The target is a PRC-barrel domain containing protein from Halobacteria, possibly a single domain of it.

Target sequence: MTRNCITPEDEGKRVLNADGLTIGRLIAVKDGLGYVDPDPSITDTIKARLGWSDVSDTAHPLHENNVETVSADAIRLRNHLP

Starting antibody Fv, with heavy (H:) and light (L:) chains each numbered sequentially: VH: QVQLQESGPGLVKPSETLSLTCTVSGGSISNRISSWGWIRQPPGKGLEWIGSIYARGITVYNPSLKSRVTISVDTSKNQFSLKMNSMTAADTAVYYCARGGLLRLEDNPRVFKRVFDYWGQGTLVTVSS VL: QSALTQPPSVSGAPGQRVAISCTGSSATIGAHSSVHWYQQLPRTAPKLLIYGNSNRASGVPDRFSGSQSGTSASLVITGLQPEDEADYFCQSVDRSLDAYVFGTGTKVTVL

Predicted structure:
């Protein structure tokens, strides 16, 4: 059974784009937002499209509106994301 | 391996603020994926999660305690701390610090789960005049 | 009230099997939930025993096993030994509160 909301139960899951590329790992949930530690292999272009900045040094927020599914092992993002 | 040790006063007066520190050794408090938590246990009773702090300063708290609790980190000392305001007799408990580690499942190695995998020895805090 | 209910105590003779239930709700134990178990020996800190429903932590003997079904989880100790006398706590996430929650605790007595 899959769902769109993110809870602390999901900490540790990989975050995948629509093509199945790992873009990060969920490390925290606060106030309904997921916070993602980016995968070291993603390009600066992908980071920019996600609105992620290395300058803030905080884990990057992931809004549940961008989530297609939450499975047992992964969080998959909607098609419109890289 | 990772070791945690609580320190702070064992006695706090009613209405005052509890201040505890957890010193981490054998690992870095700045680990990108670890969290660092406080959990308490009233004498003869069960465990209650107080709150946790993540790398880069994200804090989450038990909603029942959130109004009175602040958790902070000092990376230069490899320590994190608990402050809890407005202490009462009901807050008398053993206070533990613990690491929230992401552990890989052996039967599904793509999956990690956050668990409290290392604990300090605990420190008894008594709230009494 | 705790969201995770355990029997206050269970007992068994050495060599026997004991089971500890952890009863939750759809908010605490459901599809894709993970239940973790901690052992607390007398006058010591809790220690991780089982994580992710059924995975044993490092150094935990295989006489300890865990499972989850529906809105409940279970810890089973087979071949019960005197050193297993301890308190046992389940733990999960309450997804309605976004909080870590512990069970009420079960004291295992070895007769």
């Amino acid at each position: 059974m899959t769902r769109n909301c993110i809870t602390p139960e999901d900490e540790g899951k990989r975050v995948l784009n629509a093509d199945g590329l790992t873009i990060g790992r969920l490390i925290a949930v606060k106030d309904g937002l997921g916070y993602v530690d980016p995968d070291p292999s993603i390009t600066d272009t992908i980071k920019a499209r996600l609105g992620w900045s290395d300058v803030s040094d905080t884990a990057h927020p992931l809004h549940e509106n961008n989530v297609e599914t939450v499975s047992a092992d992964a969080i998959r993002l909607r098609n419109h994301l890289p | 391996q990772v070791q945690l040790q609580e320190s702070g006063p064992g006695l706090v007066k009613p209405s005052e603020t509890l201040s505890l520190t957890c010193t981490v050794s054998g690992g870095s408090i700045s680990n990108r994926i670890s969290s660092w938590g406080w959990i308490r246990q009233p004498p003869g009773k069960g465990l209650e999660w107080i709150g946790s702090i993540y790398a880069r300063g994200i804090t989450v708290y038990n909603p029942s305690l959130k109004s009175r609790v602040t958790i902070s980190v000092d990376t230069s000392k490899n320590q994190f701390s608990l402050k809890m305001n407005s202490m009462t007799a009901a807050d008398t408990a053993v206070y533990y610090c613990a690491r929230g580690g992401l552990l890989r499942l052996e039967d599904n190695p793509r999956v990690f789960k956050r668990v409290f995998d290392y604990w300090g020895q605990g420190t008894l805090v008594t709230v009494s005049s | 009230q705790s969201a995770l209910t355990q029997p206050p105590s269970v007992s068994g003779a050495p060599g026997q099997r004991v089971a500890i239930s952890c009863t939750g709700s759809s908010a605490t134990i459901g599809a894709h939930s993970s239940v973790h178990w901690y052992q607390q020996l007398p006058r010591t800190a809790p220690k991780l025993l089982i994580y992710g429903n059924s995975n044993r932590a490092s150094g935990v003997p295989d006489r300890f096993s865990g499972s989850q079904s529906g809105t409940s989880a279970s810890l089973v100790i087979t071949g019960l030994q005197p050193e297993d006398e301890a308190d046992y706590f389940c733990q999960s996430v309450d997804r309605s509160l976004d909080a870590y929650v512990f069970g009420t605790g079960t004291k295992v007595t070895v007769l």

All structures and binding outcomes here come from computation, and none has been measured.

## Variant 1

What does L:A57P do in CDR-L2? It is predicted to be neutral, so the starting design remains the incumbent. Neither alanine nor proline makes steady contact with the target. Elsewhere, L:Ser34 loses its side-chain hydrogen bond to target Glu9 at no apparent cost.

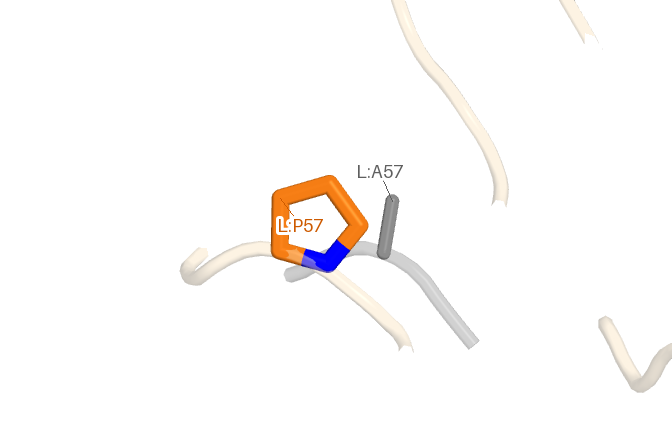
L:A57P, with no target residue near enough to draw; close-ups show old side chains in gray, new ones in orange and target residues in blue. In every panel, a dashed line is a polar contact in that particular model; the discussion ignores those that don't recur across predictions.

## Variant 2

How does H:I33L fare in CDR-H1? It is predicted to bind far more weakly and is dropped. H:Ile33 rests against target Ile27, whereas the leucine variant has no reliable docking position. The two side chains are equally large and hydrophobic, so the branch point probably matters, for either the contact or the loop's shape.

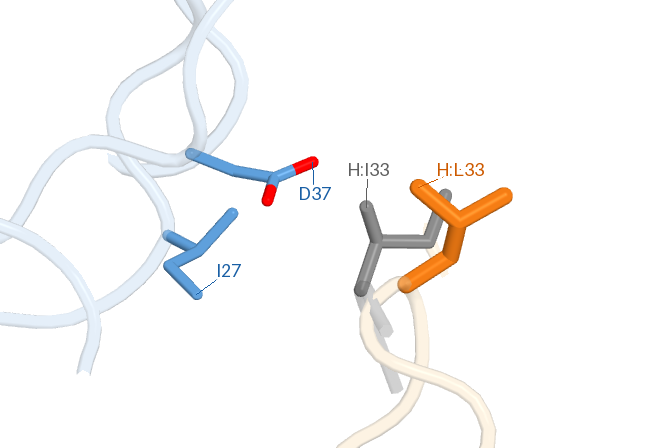
H:I33L overlaid on the earlier pose, with target Ile27 and Asp37.

## Variant 3

What follows from H:I58A in CDR-H2? The variant underperforms badly in silico and is discarded. H:Ile58 lies against target Ala28, Lys30 and Tyr35. With alanine the complex cannot be placed confidently, plausibly because a methyl group leaves that surface uncovered.

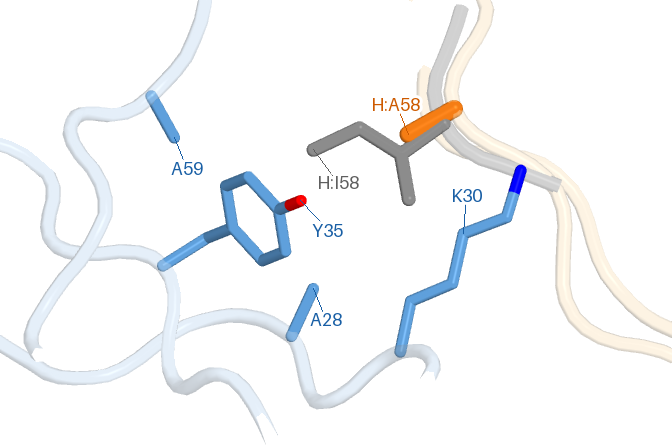
H:I58A overlaid on the earlier pose, with target Ala28, Lys30, Tyr35 and Ala59.

## Variant 4

What is the effect of H:G57R in CDR-H2? It is predicted to be beneficial, and this variant becomes the incumbent. Glycine had no steady contact, but arginine reaches target Thr58, and neighboring H:Arg56 gains a salt bridge to target Asp57. Better engagement of this target loop may explain the gain, which comes despite the loss of the L:Ser34 side-chain bond to target Glu9.

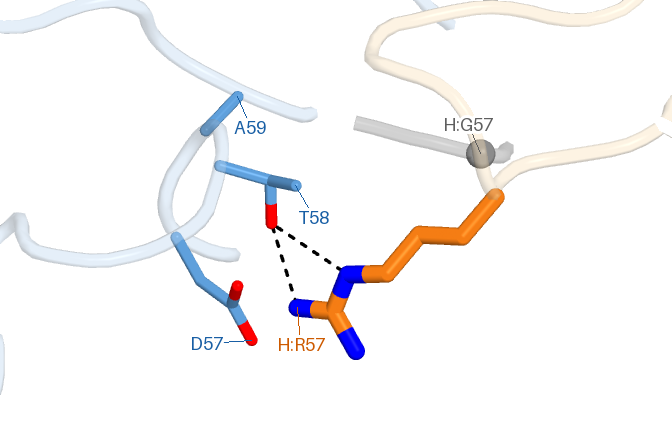
H:G57R with target Asp57, Thr58 and Ala59.

## Variant 5

How does H:R114Y in CDR-H3 compare with the incumbent? It is predicted to be strongly deleterious and is not kept. H:Arg114 forms a salt bridge with target Glu11 and a hydrogen bond to the backbone of target Ile27. Tyrosine lacks the charge and the guanidinium group's hydrogen-bond donors, which may be why no dependable pose emerges.

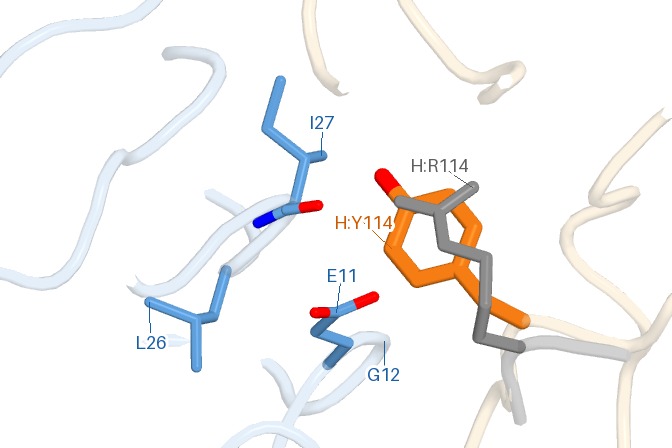
H:R114Y overlaid on the earlier pose, with target Glu11, Gly12, Leu26 and Ile27.

## Variant 6

What happens with H:R110K/H:R114L, both in CDR-H3? Predicted binding is much weaker, and the incumbent stays. H:Arg110 sits near the like charge of target Arg14, and lysine keeps that charge. Leucine cannot reproduce the polar contacts of H:Arg114. That loss is the likelier cause of the unresolved pose, though the two changes are not separated.

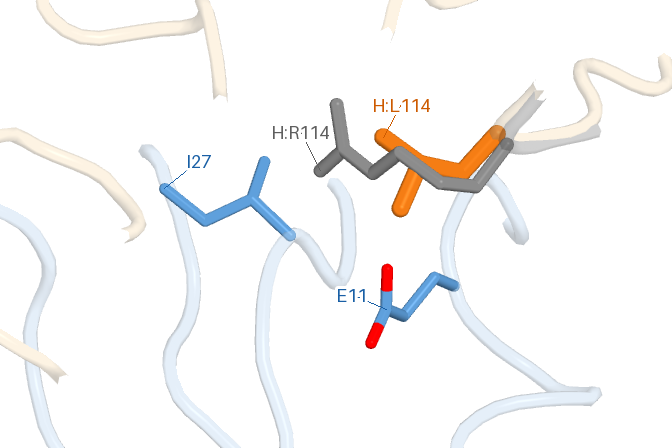
H:R114L overlaid on the earlier pose, with target Glu11 and Ile27.

## Variant 7

Where does H:K113R/H:R114E leave the design? It falls far behind the incumbent in silico and is set aside. H:Lys113 pairs with the carboxylate of target Glu9 and hydrogen-bonds to its backbone, roles arginine might fill. Glutamate at H:114, however, would face target Glu11 with the same charge. Repulsion could explain the lack of a trustworthy pose, leaving H:K113R alone unjudged.

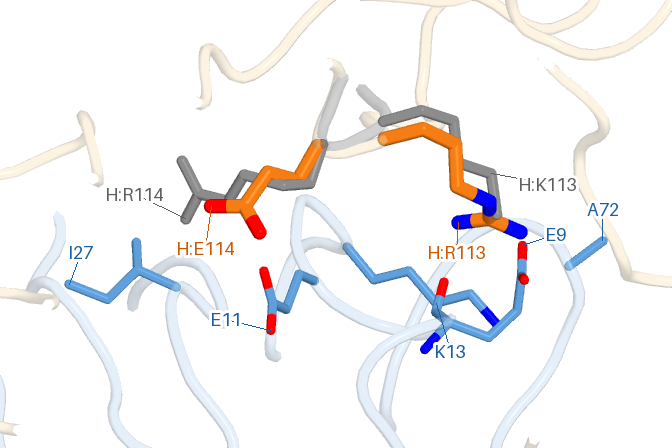
H:K113R/H:R114E overlaid on the earlier pose, with target Glu9, Glu11, Lys13, Ile27 and Ala72.

## Variant 8

What comes of H:Y54G/L:S34W, in CDR-H2 and CDR-L1? The pair is predicted to be severely deleterious and is dropped. H:Tyr54 covers target Glu11, Ile27 and Ala28 and hydrogen-bonds to Glu11, while the L:Ser34 backbone bonds to target Glu9. Glycine removes a ring and tryptophan may crowd its surroundings, so either could account for the uncertain docking.

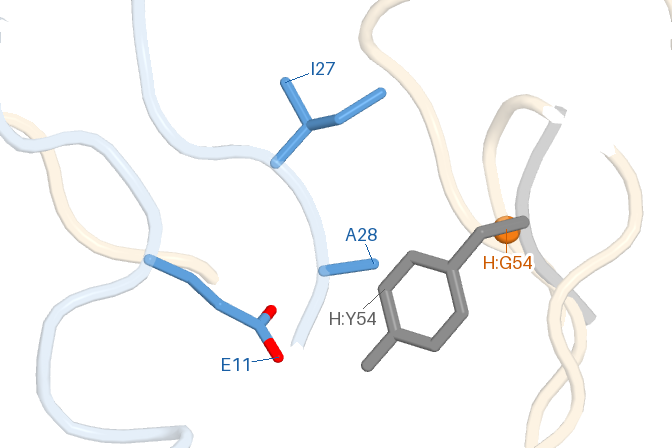
H:Y54G overlaid on the earlier pose, with target Glu11, Ile27 and Ala28.

## Variant 9

How does H:R114F perform? It is predicted to bind far more weakly, so arginine stays. Phenylalanine can neither pair with target Glu11 nor donate a side-chain hydrogen bond to the target Ile27 backbone, and no convincing pose is found. As with tyrosine, bulk seems no substitute for charge and hydrogen bonding here.

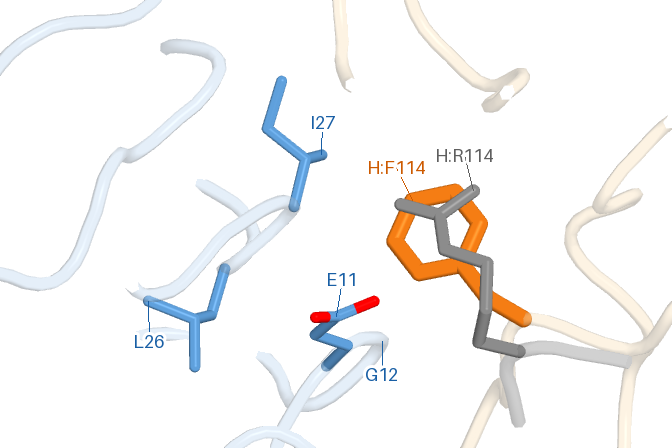
H:R114F overlaid on the earlier pose, with target Glu11, Gly12, Leu26 and Ile27.

## Variant 10

What does H:I58A/H:F112L do? It underperforms by a wide margin in silico and is discarded. In the incumbent, H:Ile58 meets target Lys30 and Tyr35, and H:Phe112 in CDR-H3 lies over target Gly12 and Arg25. Both side chains shrink, and the pose becomes unreliable. H:I58A alone had this effect on the starting design, so little can be inferred about the leucine.

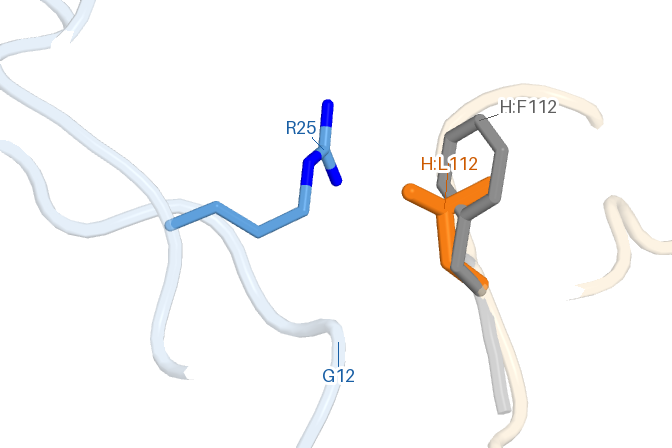
H:F112L overlaid on the earlier pose, with target Gly12 and Arg25.

## Variant 11

What results from H:N108L/H:F112S in CDR-H3? Predicted binding is far weaker, and neither change is kept. H:Asn108 hydrogen-bonded to target Asp73, whereas leucine finds no steady partner. H:Ser112 touches target Glu9 in place of Gly12 and Arg25.

The binder also shifts. H:Arg32 and H:Arg56 gain contacts around target Asp37, Pro38 and Thr58, but H:Ile33 leaves target Ile27 and H:Leu102 leaves target Gly12. The original CDR-H3 side chains may therefore help position the whole binder, although their separate roles are unknown.

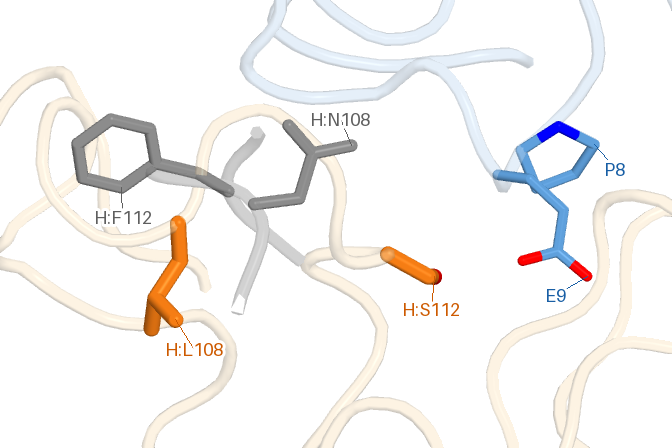
H:N108L/H:F112S, with the old binder overlaid on the new pose, and target Pro8 and Glu9.

## Variant 12

How does H:N108P/H:R110E fare? It is predicted to be highly deleterious, and the incumbent stands. Glutamate could in principle turn the repulsion between H:Arg110 and target Arg14 into attraction. But proline cannot keep the H:Asn108 bond to target Asp73 and may distort the loop. With no credible pose, the contacts cannot show which change is responsible.

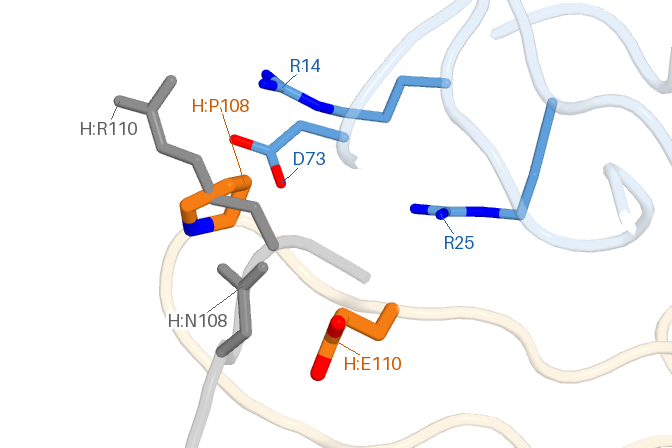
H:N108P/H:R110E overlaid on the earlier pose, with target Arg14, Arg25 and Asp73.

## Variant 13

What is the outcome of H:Y54N/H:A55P in CDR-H2? The variant is predicted to bind much more weakly and is not retained. Asparagine can hydrogen-bond but lacks the ring that covers target Glu11, Ile27 and Ala28. H:Ala55 only grazes target Thr58 and Ala59, yet proline would constrain its backbone. Lost packing, a bent loop or both may leave the pose undetermined.

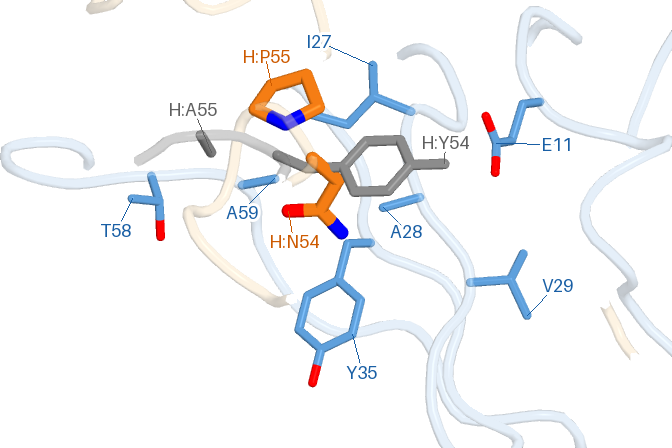
H:Y54N/H:A55P overlaid on the earlier pose, with target Glu11, Ile27, Ala28, Val29, Tyr35, Thr58 and Ala59.

## Variant 14

What happens with H:Y54F/H:V60T, also in CDR-H2? It outperforms the incumbent in silico and replaces it, carrying H:G57R forward. H:Phe54 gives up the hydrogen bond to target Glu11 but still covers Glu11, Ile27 and Ala28. Alongside the glycine and asparagine variants, this suggests that the ring matters more than the hydroxyl.

H:Val60 rested on target Lys30, while threonine only brushes target Val29 and Lys30. These contacts do not explain the gain, and neither change can be credited alone.

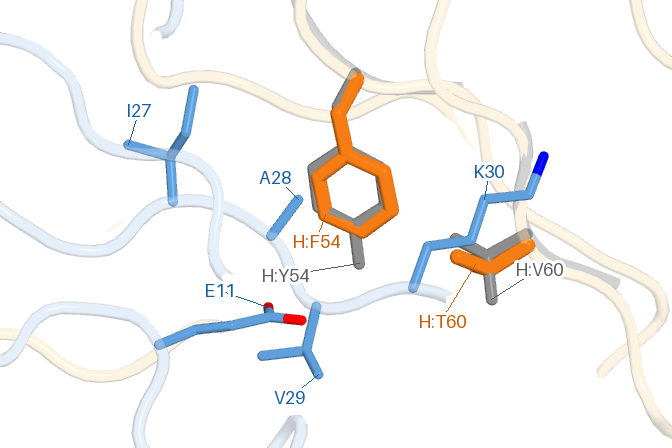
H:Y54F/H:V60T with target Glu11, Ile27, Ala28, Val29 and Lys30.

## Variant 15

What does L:D98S/L:Y100R do in CDR-L3? It is predicted to be neutral and is not adopted. Serine touches target Pro8 as aspartate did. L:Tyr100 lay against target Pro8 and hydrogen-bonded to target Glu11, whereas arginine forms only a salt bridge with Glu11. L:Arg95 also loses contact with target Glu9, so the new ion pair may simply offset lost packing.

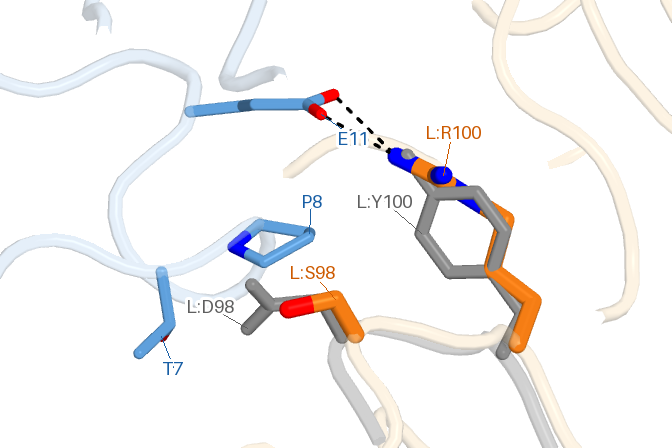
L:D98S/L:Y100R with target Thr7, Pro8 and Glu11.

## Variant 16

How does H:I58L compare? It is predicted to bind more weakly, so the incumbent stays. Leucine still meets target Lys30 and Tyr35, and H:Arg56 even gains packing against target Asp57, Thr58 and Ala59. The contacts therefore give no clear reason for the decline. Since alanine was more damaging, both size and isoleucine's branching probably count.

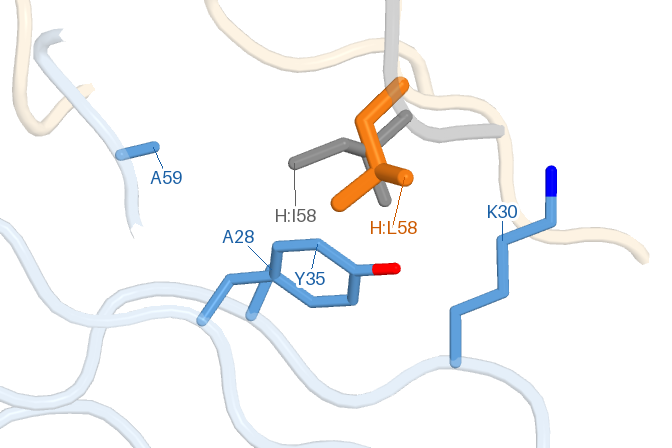
H:I58L with target Ala28, Lys30, Tyr35 and Ala59.

## What the target wants

The best design is variant 14, carrying H:G57R/H:Y54F/H:V60T. It is predicted to bind far more tightly than the starting design, with a confidently modelled interface.

Final sequence: VH: QVQLQESGPGLVKPSETLSLTCTVSGGSISNRISSWGWIRQPPGKGLEWIGSIFARRITTYNPSLKSRVTISVDTSKNQFSLKMNSMTAADTAVYYCARGGLLRLEDNPRVFKRVFDYWGQGTLVTVSS VL: QSALTQPPSVSGAPGQRVAISCTGSSATIGAHSSVHWYQQLPRTAPKLLIYGNSNRASGVPDRFSGSQSGTSASLVITGLQPEDEADYFCQSVDRSLDAYVFGTGTKVTVL

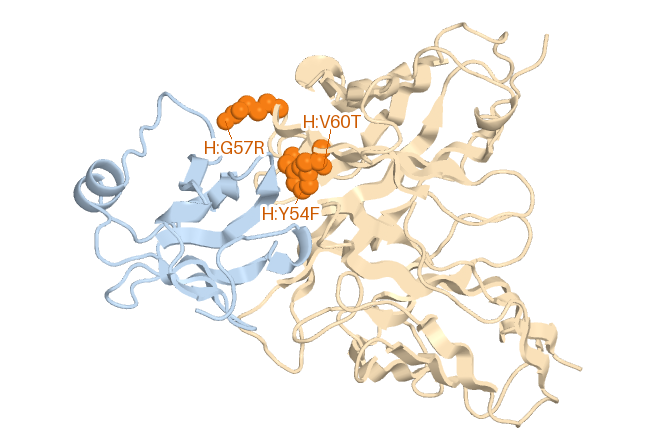
The final complex, with the target in pale blue, the binder in pale orange and the side chains that differ from the start as orange spheres.

The predictions favor positive charge facing the target's acidic residues. The clearest case is H:Arg114 against target Glu11. H:Lys113 at target Glu9 and H:Arg32 at target Asp37 follow the same pattern, though neither is tested alone.

They also favor closely fitted hydrophobic side chains: H:Ile33 on target Ile27, H:Ile58 on target Lys30 and Tyr35, and an aromatic ring at H:54 over target Glu11, Ile27 and Ala28. H:Phe112 on target Gly12 and Arg25 looks worth keeping, on the evidence of paired changes only. Arginine is favored over glycine at H:57, although its contact with target Thr58 is not a steady feature of the final model. The light chain appears more tolerant at L:57, L:98 and L:100.

The predictions argue against replacing H:Arg114 with aromatic, aliphatic or acidic residues, swapping either isoleucine for leucine, or shrinking H:Ile58. With less certainty, they also discourage removing the rings at H:54 and H:112 or placing proline at H:55 or H:108.